Antibody mutations against a Sphingomonadales (2Fe-2S)-binding protein

The surface covered by the antibody Fv combines a helical face, bearing alanines and arginines, with neighbouring strands of the target, a (2Fe-2S)-binding protein from Sphingomonadales. All structures and changes in binding described here were predicted, and none was measured.

Target sequence: MTHQSTIESFVAERRLRPICDACVGDYLGLRPEQVAAAANRMARQHALRRFEGRCSGCCTTRIVVEAPLP

Starting Fv: VH: QVQLVQSGAEVKKPGASVKVSCRASGYTFTDDDIHWVRQAPGQGLEWMGWSFPEDGSTNYTQKFQGRVTLTTDTSINTAYMELSRLRPDDTAVYYCAREAFGPEGWPLLDPWGQGTLVTVSS VL: QSVLTQPPSASGSPGQSVTISCTGTSNEFGSYNSVSWYQHHPGKAPKLMIYEVSKRPSGVPDRFSGSKSGNTASLTVSGLQAEDEADYYCNSFIDTSVSVFGGGTKLTVL

Residues are numbered sequentially along each chain, without an antibody numbering scheme. At the start, heavy-chain Asp33 formed salt bridges with target Arg41 and Arg44, and heavy-chain Glu99 with Arg44. Heavy-chain Phe52 lay against Arg41 and Trp50 against Arg44. In CDR-H3, Phe101 covered target Ala36, Ala37 and Asn40, while Gly105 and Trp106 reached the strands. Light-chain Thr96 hydrogen-bonded to Asn40 and Arg44. Each candidate was made from the baseline, the best design up to that point, and compared with it.

Candidate 1. Heavy-chain Pro103 to Gly, in CDR-H3, left the calculation essentially unchanged. Neither residue made lasting contact with the target, and freeing the backbone from the proline ring brought no evident advantage. Proline was retained.

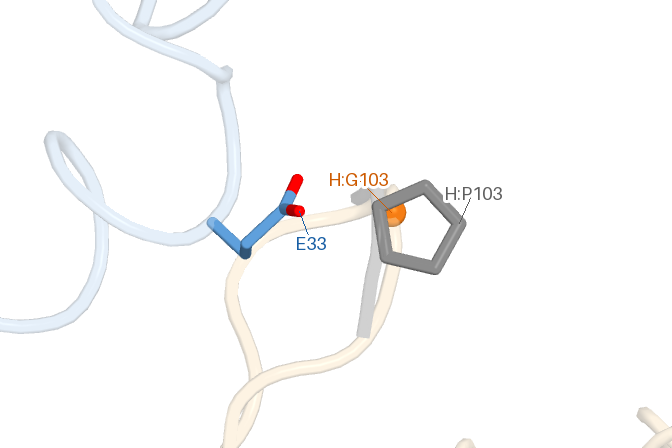
Heavy-chain Pro103 to Gly near target Glu33, with the old side chain in gray, the new one in orange and target residues in blue. In every panel, a dashed line is a polar contact in that particular model; the text goes by what most predictions agree on, which may be fewer bonds.

Candidate 2. Heavy-chain Asp32 to Phe, in CDR-H1, was favored by the calculation. The aspartate had only grazed target Ala37, whereas the ring packed against both Ala37 and Glu33. Neighbouring heavy-chain Asp31 also gained a hydrogen bond to target Gln34. A nonpolar group probably suited the alanine better than a carboxylate did, and it removed a negative charge near Glu33. This became the baseline.

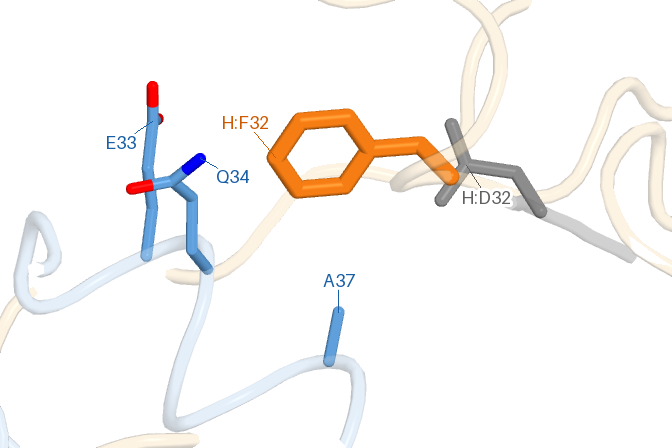
Heavy-chain Asp32 to Phe with target Glu33, Gln34 and Ala37.

Candidate 3. Heavy-chain Glu99 to Arg, in CDR-H3, was strongly disfavored. In this baseline the glutamate only brushed target Asn40. The mutant could not be placed on the target with confidence, so no contacts were available to explain the result. The mutation was not kept.

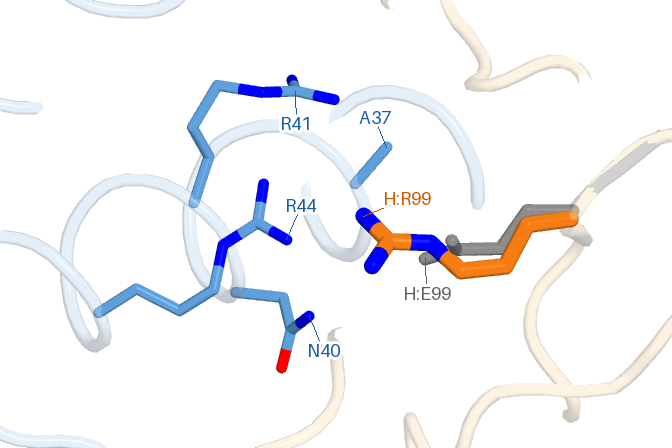
Heavy-chain Glu99 to Arg, overlaid on the earlier design's pose, with target Ala37, Asn40, Arg41 and Arg44.

Candidate 4. Heavy-chain Phe52 to Asp in CDR-H2, together with heavy-chain Pro107 to Gln in CDR-H3, was favored. Asp52 preserved the packing against target Arg41 and added a salt bridge to it. Gln107 made slight contact with Asn40, where proline had made no steady contact. Heavy-chain Thr30 and Asp31 gained backbone hydrogen bonds to Arg41, and Asp31 paired with target Arg31, while heavy-chain Glu54 left target Thr2. Charge pairing was a plausible reason for the gain, but the two mutations were not separated. Both were carried forward.

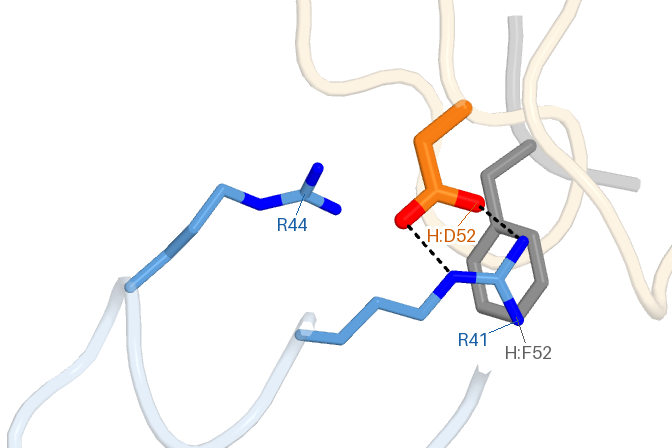
Heavy-chain Phe52 to Asp with target Arg41 and Arg44.

Candidate 5. The calculation disfavored heavy-chain Asp52 to Trp. The indole still lay against target Arg41 but could not form a salt bridge. Arg41 also lost its bonds to heavy-chain Thr30 and Glu54, and the pairing of heavy-chain Asp31 with target Arg31 disappeared. Packing alone apparently did not replace this polar network, and Asp52 stayed.

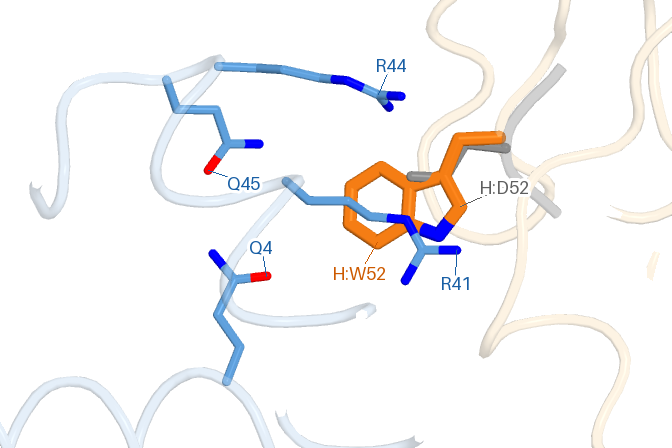
Heavy-chain Asp52 to Trp with target Gln4, Arg41, Arg44 and Gln45.

Candidate 6. Heavy-chain Trp106 to Tyr, in CDR-H3, was favored. Tryptophan had rested on target Glu52 and Ile63. Tyrosine kept that packing, extended it to Arg62 and hydrogen-bonded to Glu52, as might be expected of a ring tipped with a hydroxyl. Elsewhere, heavy-chain Asp55 bonded to Gln45, Glu104 packed on Arg62, and Glu54 traded its Arg41 salt bridge for packing. Salt bridges from heavy-chain Asp31 to Arg31 and Asp33 to Arg41 were lost. Tyr106 entered the baseline.

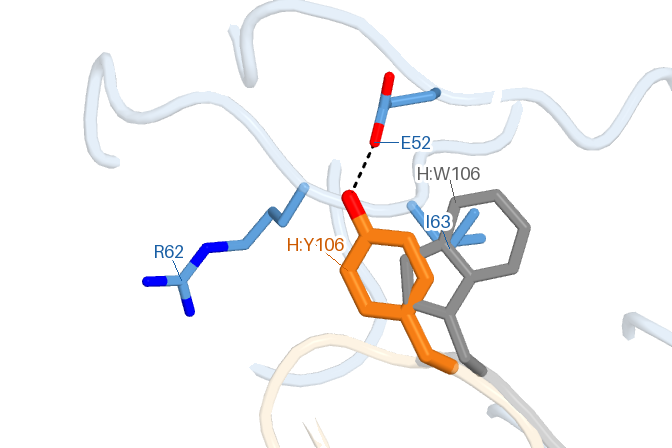
Heavy-chain Trp106 to Tyr with target Glu52, Arg62 and Ile63.

Candidate 7. Heavy-chain Gly105 to Ser, in CDR-H3, was heavily disfavored by the calculation. Serine hydrogen-bonded to target Asp21 and touched Ile63, but the backbone hydrogen bond that glycine had made to Arg50 was gone. Even a small side chain may have prevented the loop from settling against the strand. Glycine was kept.

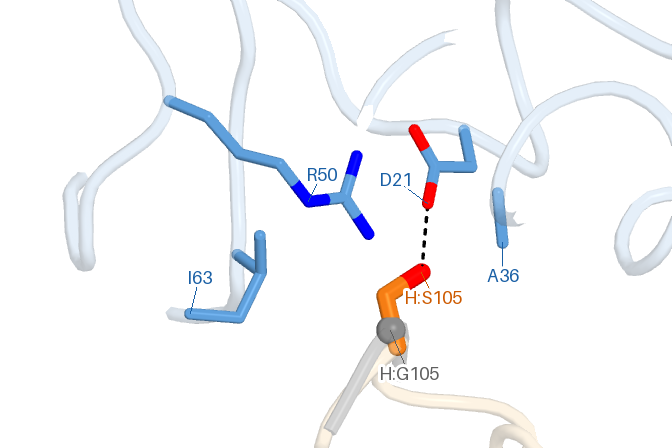
Heavy-chain Gly105 to Ser with target Asp21, Ala36, Arg50 and Ile63.

Candidate 8. For heavy-chain Phe101 to Leu, in CDR-H3, the calculation was strongly unfavorable. The ring had spanned target Ala36, Ala37 and Asn40, while leucine reached only Ala36. The hydrogen bonds from heavy-chain Gly105 to Arg50 and Asp55 to Gln45 also vanished. Small alanines leave room for a broad, flat group, which may have helped position the whole loop. Phe101 remained.

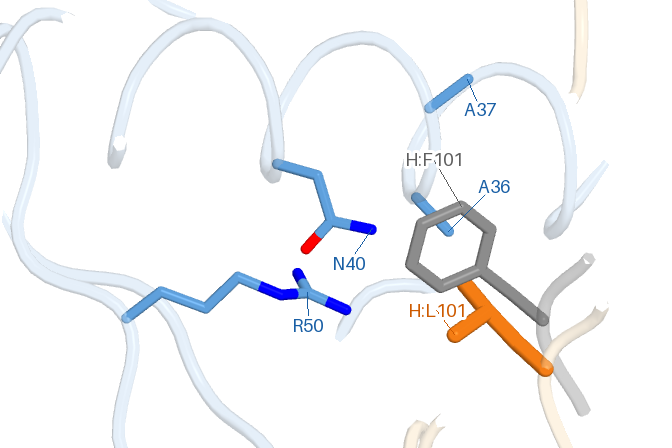
Heavy-chain Phe101 to Leu with target Ala36, Ala37, Asn40 and Arg50.

Candidate 9. Heavy-chain Tyr106 to Leu was disfavored. Leucine kept none of tyrosine's contacts with target Glu52, Arg62 and Ile63, and heavy-chain Glu104 lost its hold on Arg62 and Ile63. Heavy-chain Asp33 and Glu54 regained salt bridges to Arg41, evidently without compensating. The strands seemed to need the reach of an aromatic ring, and tyrosine was retained.

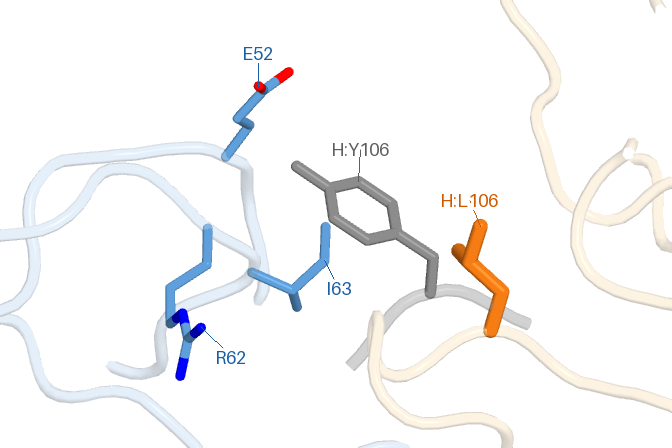
Heavy-chain Tyr106 to Leu with target Glu52, Arg62 and Ile63.

Candidate 10. Heavy-chain Asp52 to Trp, now made alongside Tyr106, was neither favored nor disfavored. Salt bridges to target Arg41 and Arg44 gave way to packing against both. Heavy-chain Trp50 lost contact with Arg44, Asp55 with Gln45, and Phe101 with Ala37. This time, however, heavy-chain Asp31 and Glu54 paired with Arg41, and Glu104 with Arg62. Those replacement charge pairs may explain why the penalty of candidate 5 did not recur. Asp52 stayed.

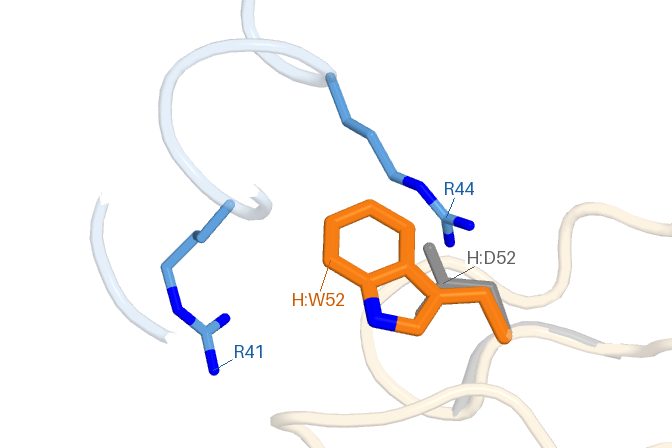
Heavy-chain Asp52 to Trp, with the old binder overlaid on the new pose, beside target Arg41 and Arg44.

Candidate 11. Heavy-chain Glu99 to Arg, repeated on the current baseline, was favored by the calculation. Glutamate had only skimmed target Asn40 and Arg44. Arginine sat close to Arg44, an ordinarily repulsive arrangement, so the contacts did not explain the gain. Since candidate 3 the heavy chain had acquired Asp52, Tyr106 and Gln107, which suggested that the effect depended on its surroundings. Arg99 was carried forward.

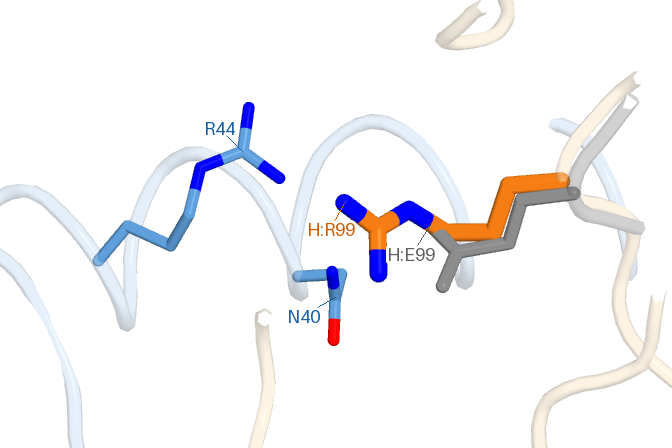
Heavy-chain Glu99 to Arg with target Asn40 and Arg44.

Candidate 12. Heavy-chain Gly105 to Ile, combined with light-chain Thr96 to Leu in CDR-L3, was strongly disfavored. Ile105 packed against target Asp21, Pro32 and Ala36 but lost the backbone bond to Arg50. Leu96 still touched Asn40, although its backbone hydrogen bond moved from Asn40 to Arg44. Heavy-chain Glu104 came away from Arg62 and Ile63, and Asp33 from Arg44. New contacts with target Glu33, Gln34 and Glu52 did not offset this. The result resembled candidate 7, but the blame could not be divided between the mutations. Neither was kept.

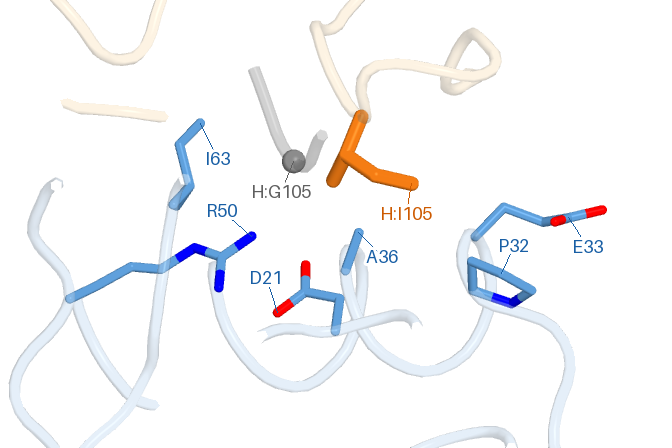
Heavy-chain Gly105 to Ile with target Asp21, Pro32, Glu33, Ala36, Arg50 and Ile63.

Candidate 13. Heavy-chain Phe32 to Leu made little difference to the calculation. Leucine gave up contact with target Glu33 but still packed on Ala37. Taken with candidate 2, this suggested that nonpolar cover of Ala37 mattered more than aromatic character. Phe32 was retained.

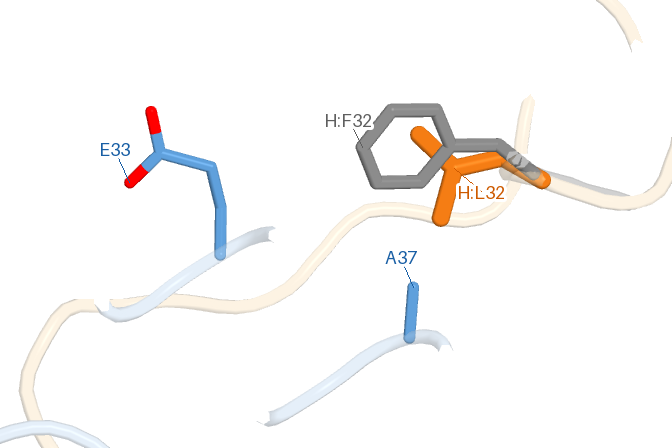
Heavy-chain Phe32 to Leu with target Glu33 and Ala37.

Candidate 14. Light-chain Asn33 to Leu, in CDR-L1, came out level with the baseline. Asparagine had no persistent target contact, and leucine only just reached Glu52, while heavy-chain Tyr106 picked up packing on Arg62. The position appeared peripheral, and the mutation was dropped.

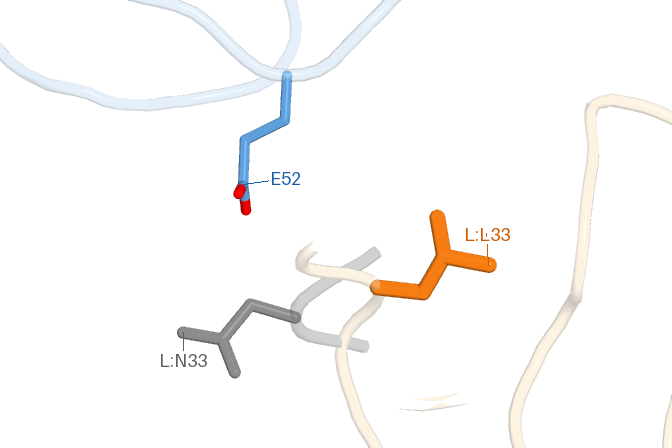
Light-chain Asn33 to Leu with target Glu52.

Candidate 15. Heavy-chain Glu104 to Leu in CDR-H3, paired with light-chain Thr96 to Asn, was neutral in the calculation. Like glutamate, Leu104 packed on target Arg62 and hydrogen-bonded to Ile63, backbone to backbone. Asn96 lost threonine's packing on Asn40 but kept the backbone bond to it. Preserving these main-chain bonds probably made the pair tolerable. The baseline was unchanged.

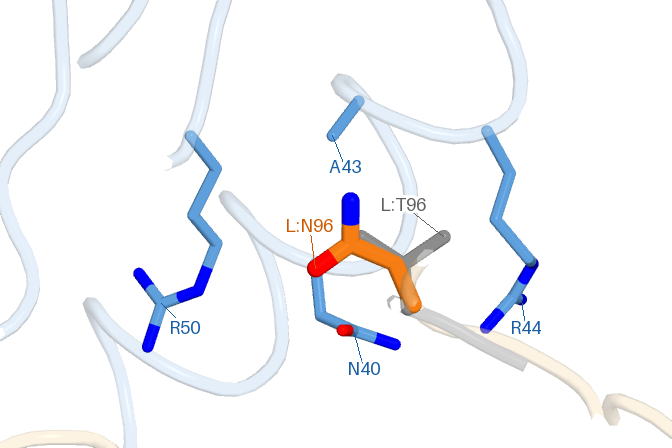
Light-chain Thr96 to Asn with target Asn40, Ala43, Arg44 and Arg50.

Candidate 16. The calculation was indifferent to heavy-chain Glu104 to Ser. The short side chain no longer packed on target Arg62, yet the backbone bond to Ile63 survived. This position therefore seemed to contribute mainly through its main chain. Glu104 remained.

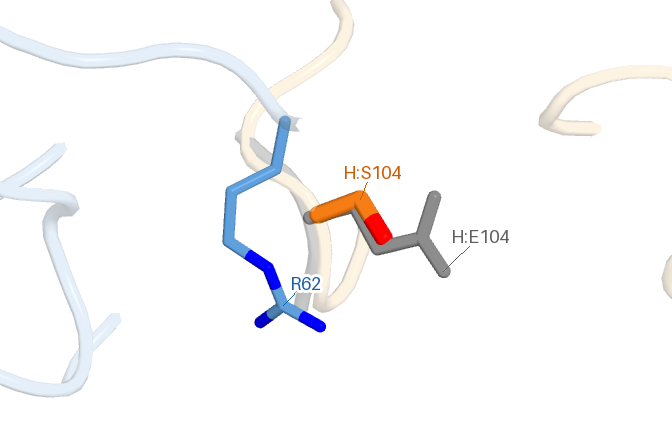
Heavy-chain Glu104 to Ser with target Arg62.

Candidate 17. Heavy-chain Pro103 to Ala was neither favored nor disfavored. Both residues made only marginal contact with target Arg62. As with glycine earlier, the loop appeared able to do without the proline ring but gained nothing from its removal. Proline was kept.

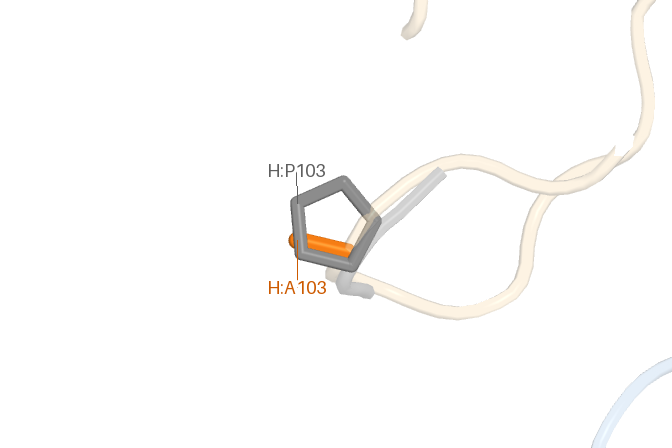
Heavy-chain Pro103 to Ala, with no target residue near enough to be drawn.

The best design overall was candidate 11, which carried heavy-chain Asp32 to Phe, Phe52 to Asp, Glu99 to Arg, Trp106 to Tyr and Pro107 to Gln. The calculation strongly favored it over the starting Fv, and its interface was predicted with confidence.

Final Fv: VH: QVQLVQSGAEVKKPGASVKVSCRASGYTFTDFDIHWVRQAPGQGLEWMGWSDPEDGSTNYTQKFQGRVTLTTDTSINTAYMELSRLRPDDTAVYYCARRAFGPEGYQLLDPWGQGTLVTVSS VL: QSVLTQPPSASGSPGQSVTISCTGTSNEFGSYNSVSWYQHHPGKAPKLMIYEVSKRPSGVPDRFSGSKSGNTASLTVSGLQAEDEADYYCNSFIDTSVSVFGGGTKLTVL

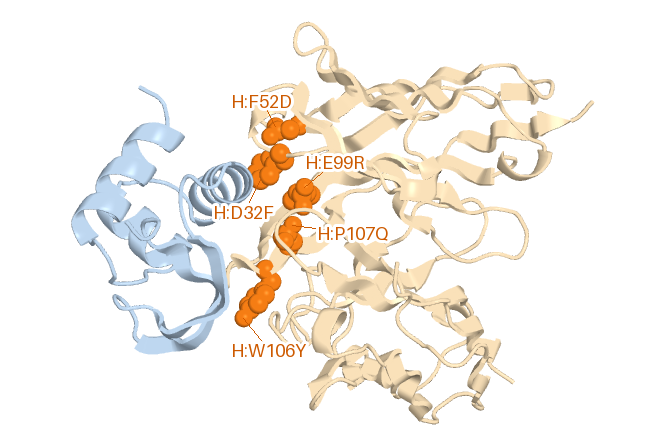
The final complex, with the target in pale blue, the binder in pale orange and side chains that differ from the start as orange spheres.

On the target's helical face, the predictions favored a broad ring at heavy-chain 101 over Ala36, Ala37 and Asn40, and a nonpolar residue, Phe or Leu, at heavy-chain 32 against Ala37. Target Arg41 and Arg44 were met by acidic partners, heavy-chain Asp52 for both and Asp33 for Arg44, with Trp50 packed alongside. Tryptophan at heavy-chain 52 broke even only when other acids paired with Arg41. Heavy-chain Arg99 was favored in just one of two backgrounds and offered no general rule.

On the strands, the predictions favored tyrosine at heavy-chain 106, packing on Ile63 and hydrogen-bonding to Glu52, and glycine at heavy-chain 105, bonded through its backbone to Arg50. Heavy-chain 104 and light-chain 96 tolerated substitutions that preserved their backbone bonds to Ile63 and Asn40, respectively. Heavy-chain 103 and light-chain 33 mattered little. The changes to avoid, by these predictions, were adding a side chain at heavy-chain 105 and replacing the ring at heavy-chain 101 or 106 with leucine.